# Side-chain swaps in a minibinder against eIF5A

The target was eukaryotic translation initiation factor 5A (eIF5A) from Embryophyta.

Target sequence: MSDEEHHFEHKAESGASKTYPQQAGTIRKNSYIVIKGRPCKVVEVSTSKTGKHGHAKCHFVGIDIFTGKKLEDIVPSSHNCDVPEVVRTDYQLIDISEDGFVSLLTESGETKDDLRLPTDEPLHTQIKDGFAEGKDLIMTVMSAMGEEQICAVKDIGPK

Starting binder sequence: GERIRILAIMQYLLEKRGSKSDKRIKGVLLLLVNRVMRENGINTDVEEEKIKEIVERTFERLKRNPGLKNPEGLYEIMKEVIEEVLQ

Modelled complex:
């Protein structure tokens, strides 16, 4: 049995699939929090104290970073919340396949081929049209809690 | 347009050309034409027909050279075609 080794396995790990514990009272606006199993960006934090001997409670309002849905939670300020590691990586778009997968160039010169075009219509159209026009497109890929999504495109063409 | 990034895209195309339709190969070439022109200080405000001609001629050269494996060779081919079309 390896219970002692599990202690070390609970240490924070790098990568977009991990969460870290953090005391609710230390979580600030514009940082991240898991609400109802979803990675959210905190847009509001307020605290209230209930009763004369009650501990402060934090009310979080967050926006799901993938779906854009507003979520809320109330957590005692002394309790731990889960905080997702959120990674944004920019890649250069080099190809779009006929079945809707994109090919992205990493900074190391390797290709990343495992993402589909986003389904968000304005973004989808912007990417397809920009690529067809030969524009120099940078795709921002957001990754958290085992999910990845192309969330932005920008044209960095010549001046 | 950074030369190293251009060469990486050319390497991608040379490795994948056997699995892609002519249309997809030309799409990648279109991206490359604009970058090669920019890196060489050539104004990219050029008639669409000339850009199409550069893509078509580069594609034909690529098809006639299935043994081309180094991206620097493709870069030089594309430069030559750009000069031919825009002169």
């Amino acid at each position: 049995m390896s219970d002692e080794e599990h202690h070390f396995e609970h240490k924070a790990e790098s990568g977009a699939s991990k969460t870290y514990p953090q005391q609710a009272g230390t979580i600030r606006k514009n940082s991240y929090i898991v609400i109802k199993g979803r990675p959210c960006k905190v847009v509001e934090v307020s605290t209230s104290k209930t009763g004369k001997h009650g501990h402060a409670k934090c009310h979080f309002v967050g926006i799901d970073i993938f779906t854009g849905k507003k979520l809320e939670d109330i957590v005692p300020s002394s309790h731990n919340c889960d905080v997702p590691e959120v990674v944004r990586t920019d890649y250069q778009l080099i190809d779009i396949s006929e079945d809707g997968f994109v090919s992205l160039l990493t900074e190391s010169g390797e290709t990343k081929d495992d993402l589909r075009l986003p389904t968000d219509e304005p973004l989808h159209t912007q990417i397809k049209d920009g690529f067809a026009e030969g524009k120099d497109l940078i795709m921002t890929v957001m990754s958290a809690m085992g999910e990845e999504q192309i969330c932005a495109v920008k044209d960095i063409g010549p001046k | 347009g950074e030369r190293i990034r251009i060469l990486a895209i050319m390497q991608y195309l040379l490795e994948k050309r056997g699995s892609k339709s002519d249309k997809r190969i030309k799409g990648v070439l279109l991206l490359l034409v604009n970058r090669v022109m920019r890196e060489n200080g050539i104004n990219t405000d050029v008639e669409e027909e000339k850009i199409k001609e550069i893509v078509e001629r580069t594609f034909e050269r690529l098809k006639r050279n299935p043994g081309l494996k180094n991206p620097e060779g493709l870069y030089e081919i594309m430069k030559e075609v750009i000069e031919e079309v825009l002169q």

All structures and binding effects described here were predicted by computation, and none was measured.

## Helix 1 and the adjoining loop

The first design carried Y12L in binder helix 1, where the tyrosine lay against target I94, D95, S103 and T111 and hydrogen-bonded to D95 and S103. What Y12L did to predicted binding was weaken it, leaving the starting design as the running best. The variant could not be placed reliably. Leucine probably lacked both the broad ring and the hydroxyl that suited this partly polar surface.

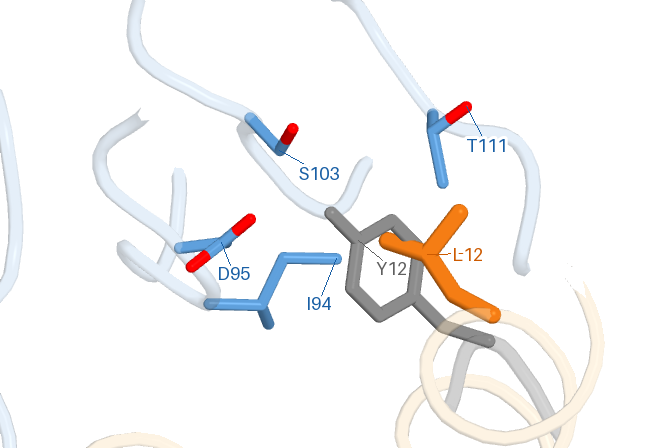
Y12L is shown with target I94, D95, S103 and T111, with the old side chain in gray, the new one in orange and target residues in blue. In every panel, a dashed line is a polar contact in that particular model; the description keeps to bonds found in a majority of the models.

S21T altered a binder loop serine that hydrogen-bonded to target E98. This swap tended to worsen modelled binding and was dropped. No dependable arrangement emerged, but threonine's extra methyl group may have hindered the loop geometry needed for that bond.

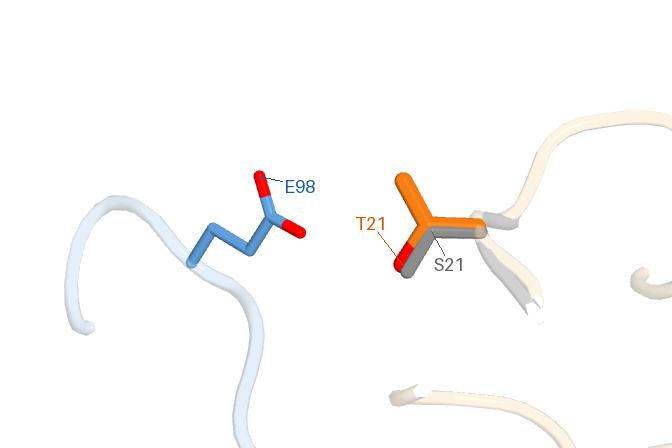
S21T is overlaid on the earlier design's pose beside target E98.

A8L enlarged a helix 1 alanine that touched target L105. According to the structural model, binding was essentially unaffected, and the swap was not kept. Leucine reached target G109 as well as L105, and binder R24 gained a salt bridge to target D95, but these additions brought no evident benefit.

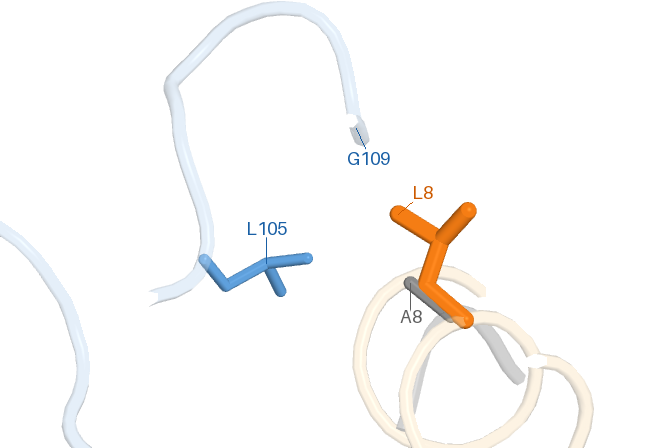
A8L is shown with target L105 and G109.

## Helix faces over target Q92 to D95

V28S replaced a valine in binder helix 2 that rested against target D95. As a result, predicted affinity decreased, and valine stayed. The variant's placement was uncertain. A smaller, polar serine may have packed less well against the target strand.

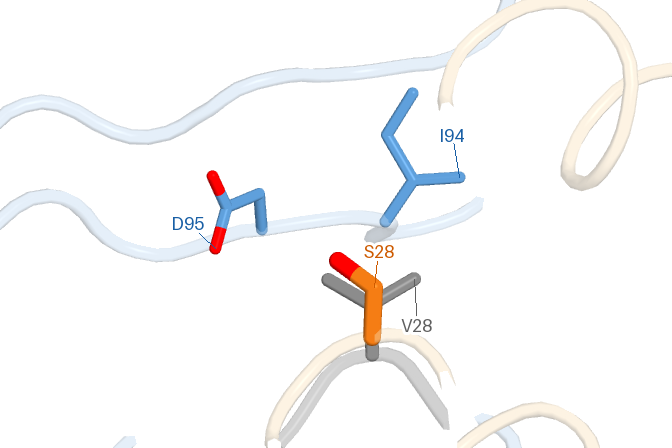
V28S is shown with target I94 and D95.

I9V shortened a helix 1 isoleucine in contact with target I94. Its effect was to leave computed binding about as it was, and isoleucine was retained. Valine still met I94, suggesting that either branched hydrophobic residue sufficed. Elsewhere, binder R24 gained a salt bridge to target D95, while binder V28 lost its contact with that residue.

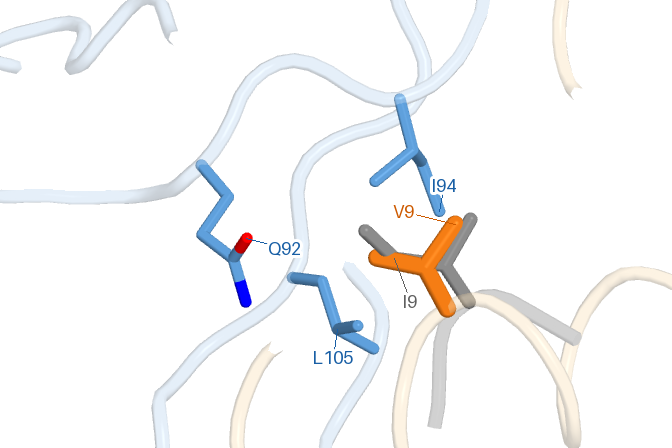
I9V is shown with target Q92, I94 and L105.

R5M removed the charge from a helix 1 residue that touched and hydrogen-bonded to target Q92. This swap tended to leave predicted binding alone and was not adopted. Methionine lay against target Q92 and L105, so its long, flexible chain may have made up for the lost hydrogen bond.

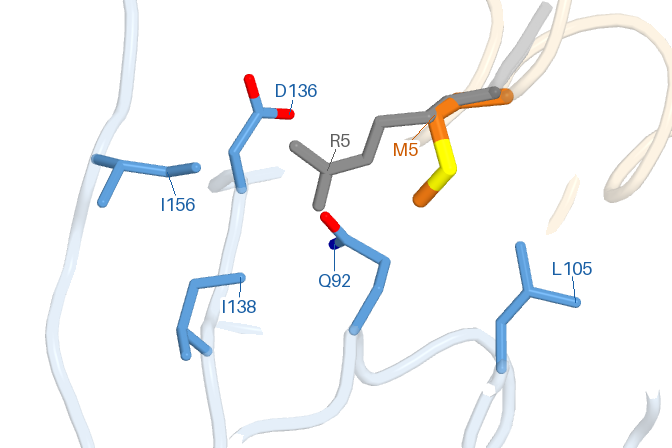
R5M is shown with target residues including Q92 and L105.

## Contacts around target G134 and Q92

N34H exchanged a helix 2 asparagine that hydrogen-bonded to the backbone of target G134. According to the model, binding remained about the same, and asparagine stayed. The complex was not placed with confidence, however, so whether histidine replaced that bond remained unclear.

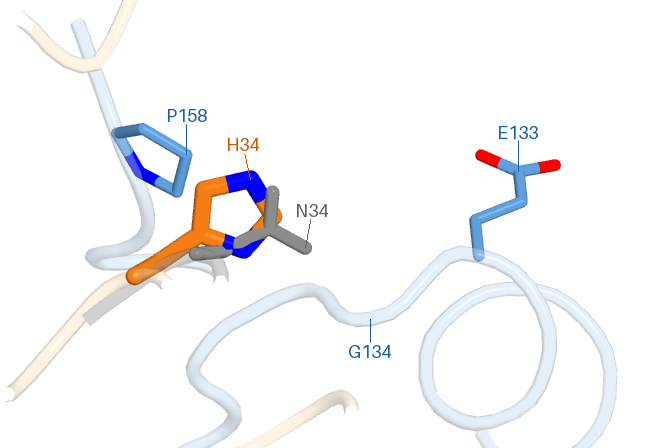
N34H is shown with target E133, G134 and P158.

R5L put leucine in place of the binder arginine that bonded to target Q92. As a result, expected affinity fell, and the swap was discarded. No reliable contacts could be assigned. Because methionine had been tolerated, leucine's shorter reach or branched shape was a likelier cause than the loss of charge.

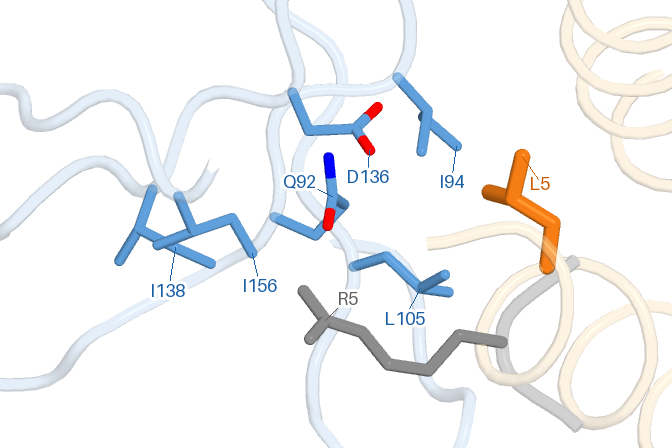
R5L is shown with target residues including Q92, I94 and L105.

L30E introduced an acid where a helix 2 leucine leaned on target G134. What this did to modelled binding was weaken it, so leucine remained. The binding geometry was unresolved. Glutamate may have been a poor partner for the glycine, and target E133 nearby could have repelled it.

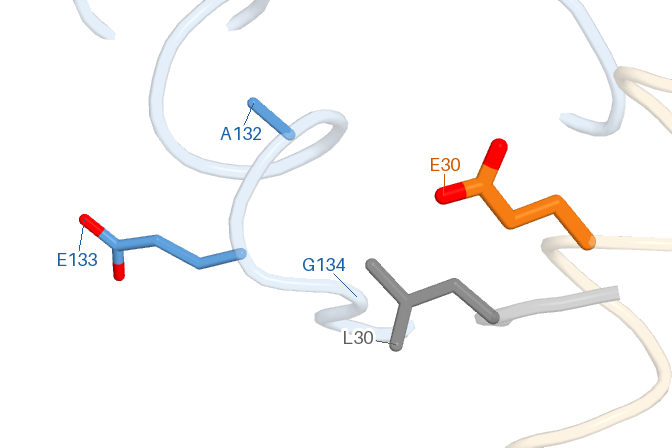
L30E is shown with target A132, E133 and G134.

L31E made the same swap at the next binder leucine, which contacted target I94. It tended to worsen predicted binding and was rejected. Although no trustworthy pose resulted, a charge would plausibly be costly to bury against isoleucine, particularly near target D136.

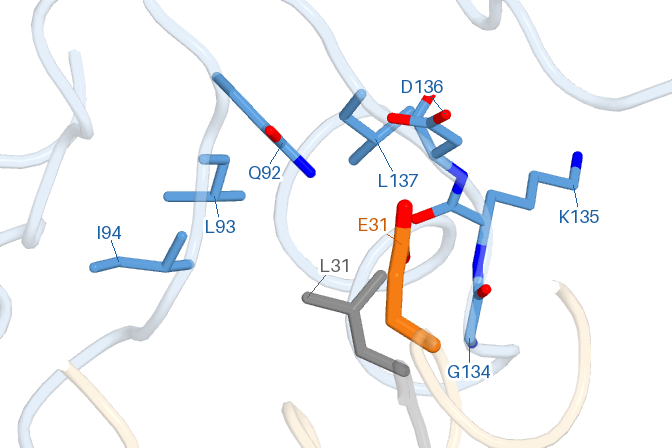
L31E is overlaid on the earlier design's pose among target residues including I94, G134 and D136.

## The start of helix 2

R24L replaced a binder arginine that hydrogen-bonded to the backbone of target I96 and lay alongside E98. According to the structural model, the swap decreased binding, and it was set aside. The variant had no well-defined placement. Leucine's inability to form side-chain hydrogen bonds may have mattered beside this exposed target backbone.

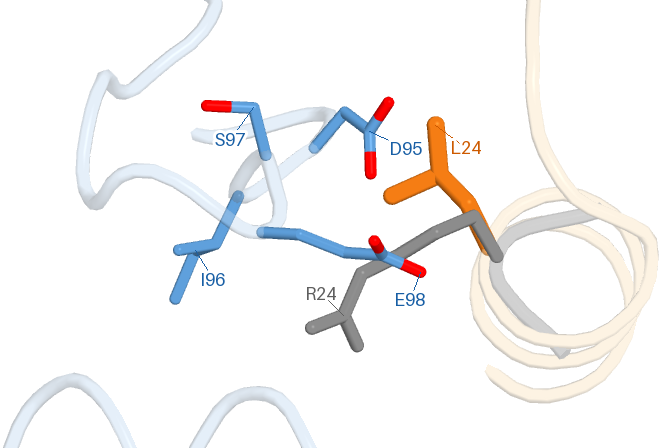
R24L is overlaid on the earlier design's pose beside target D95, I96, S97 and E98.

G27L added a side chain to a binder glycine that only grazed target F131. As a result, predicted affinity increased, and this design became the running best. Leucine settled against F131 and A132 in the target's helix, probably filling vacant space with a hydrophobic contact. Replacing glycine may also have steadied the binder's helix.

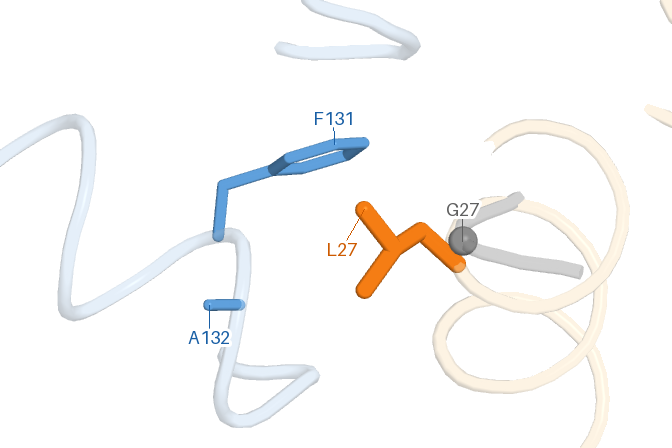
G27L is shown with target F131 and A132.

## Helix 1 beside target L105

R5W was made on the G27L design, in which binder R5 rested against target L105. What the swap did was leave computed binding roughly unchanged, and it was not carried forward. Tryptophan touched target L105 and E107, suggesting that a large ring could substitute for arginine's long chain.

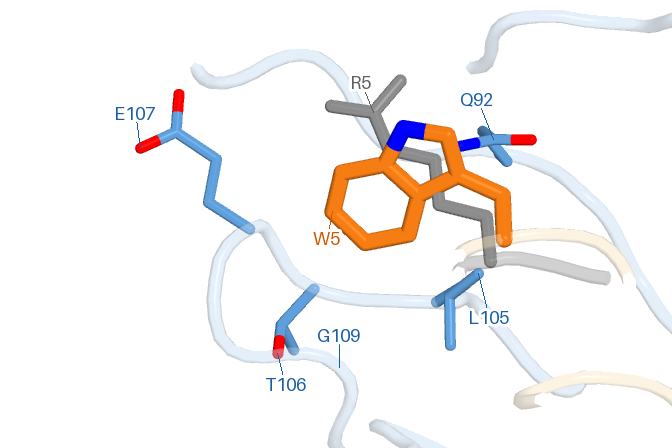
R5W is shown with target residues including L105 and E107.

R5S instead cut that arginine, with its contact to target L105, down to a small polar residue. This swap worsened predicted binding greatly, so arginine stayed. The binder could not be positioned with any certainty. Serine was probably too short to reach the target, consistent with methionine and tryptophan having fared better than leucine.

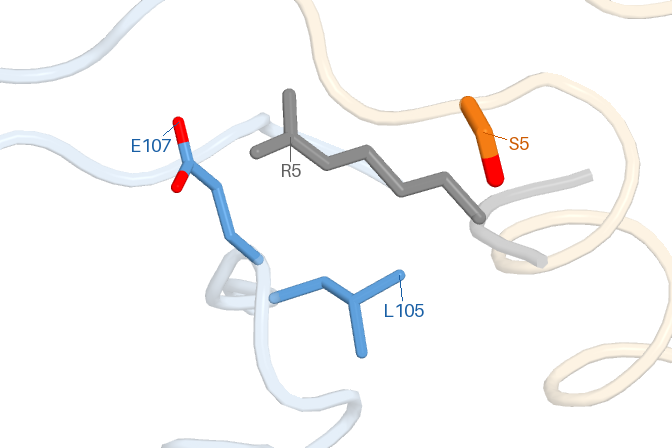
R5S is shown with target L105 and E107.

## The target loops at E98, P158 and D136

R24E reversed the charge of the binder arginine that bonded to the target I96 backbone and touched E98. According to the structural model, binding increased greatly, and G27L+R24E became the running best. Glutamate stayed against E98 and hydrogen-bonded to its backbone, despite the closeness of like charges. Given the leucine result, a polar group able to engage the backbone may have mattered more than positive charge. The contacts did not explain the size of the gain.

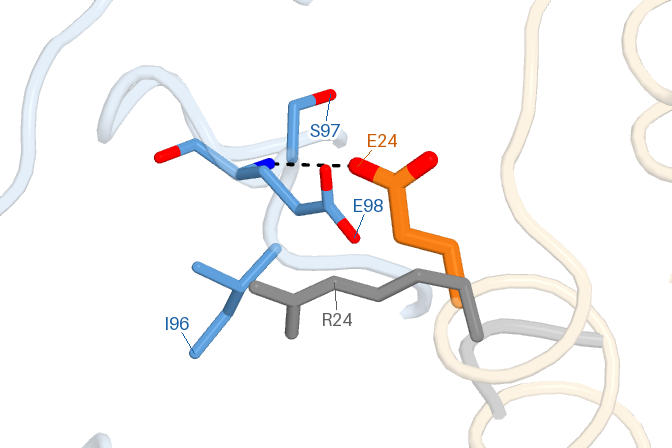
R24E is shown with target I96, S97 and E98.

T44L changed a binder loop threonine that made only glancing contact with target P158. Predicted affinity held, and the swap was not kept. Leucine merely brushed target K159, so the position was probably too peripheral to contribute much.

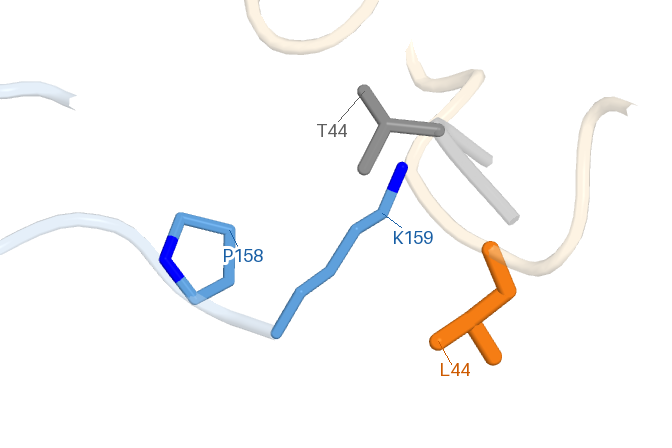
T44L is shown with target P158 and K159.

R35F replaced a helix 2 arginine that hydrogen-bonded to target Q92 and formed a salt bridge with D136. What R35F did to modelled binding was strengthen it, and the swap joined the running best. Phenylalanine lay against the same residues without those polar bonds. Its rigid ring may have covered them at a lower cost in shed water and lost flexibility, while binder R38 still paired with target D136.

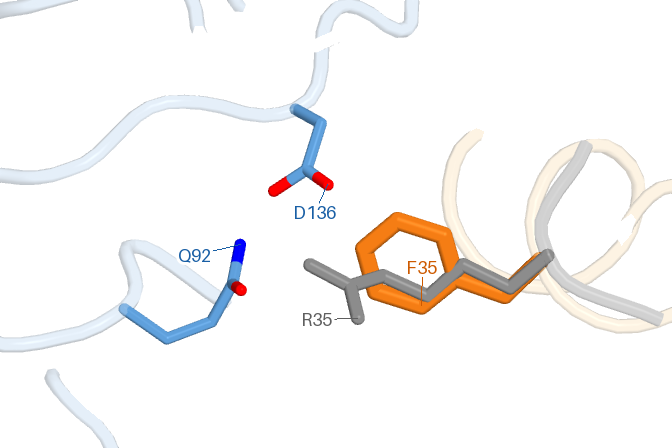
R35F is shown with target Q92 and D136.

## The whole interface

The best design overall was R24E+G27L+R35F. It was predicted to bind far better than the start, and its interface was modelled with confidence.

Final binder sequence: GERIRILAIMQYLLEKRGSKSDKEIKLVLLLLVNFVMRENGINTDVEEEKIKEIVERTFERLKRNPGLKNPEGLYEIMKEVIEEVLQ

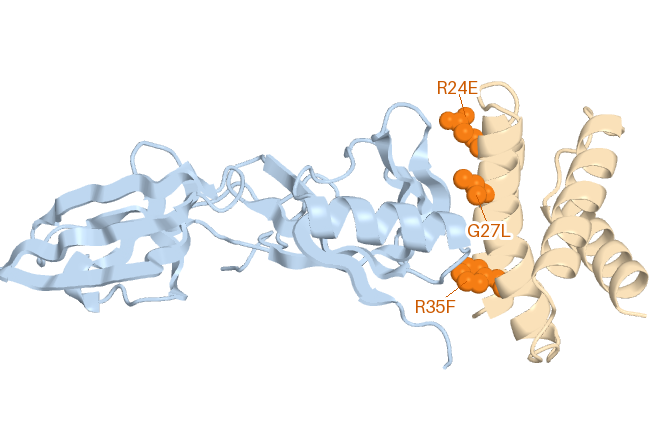
The final complex is shown with the target in pale blue, the binder in pale orange and the side chains changed by R24E+G27L+R35F as orange spheres.

The predictions favored a binder that covered the target strand at I94 and D95 with tyrosine at position 12 and hydrophobic residues at 9, 28 and 31. Around that center, they favored leucine at 27 against target F131 and A132, leucine at 30 against G134, and phenylalanine at 35 over Q92 and D136. Near target E98, the preferred residues were hydrogen-bonding ones, serine at 21 and glutamate at 24. Binder K16, K20 and R38 formed salt bridges to target D113, D95 and D136, respectively, although no swap tested their value.

Position 5 appeared to need a long or large side chain such as arginine, methionine or tryptophan, whereas extra bulk at 8 or 44 offered no clear gain. The predictions argued against acids at 30 and 31, leucine at 5, 12 or 24, threonine at 21, serine at 28 and, most strongly, serine at 5.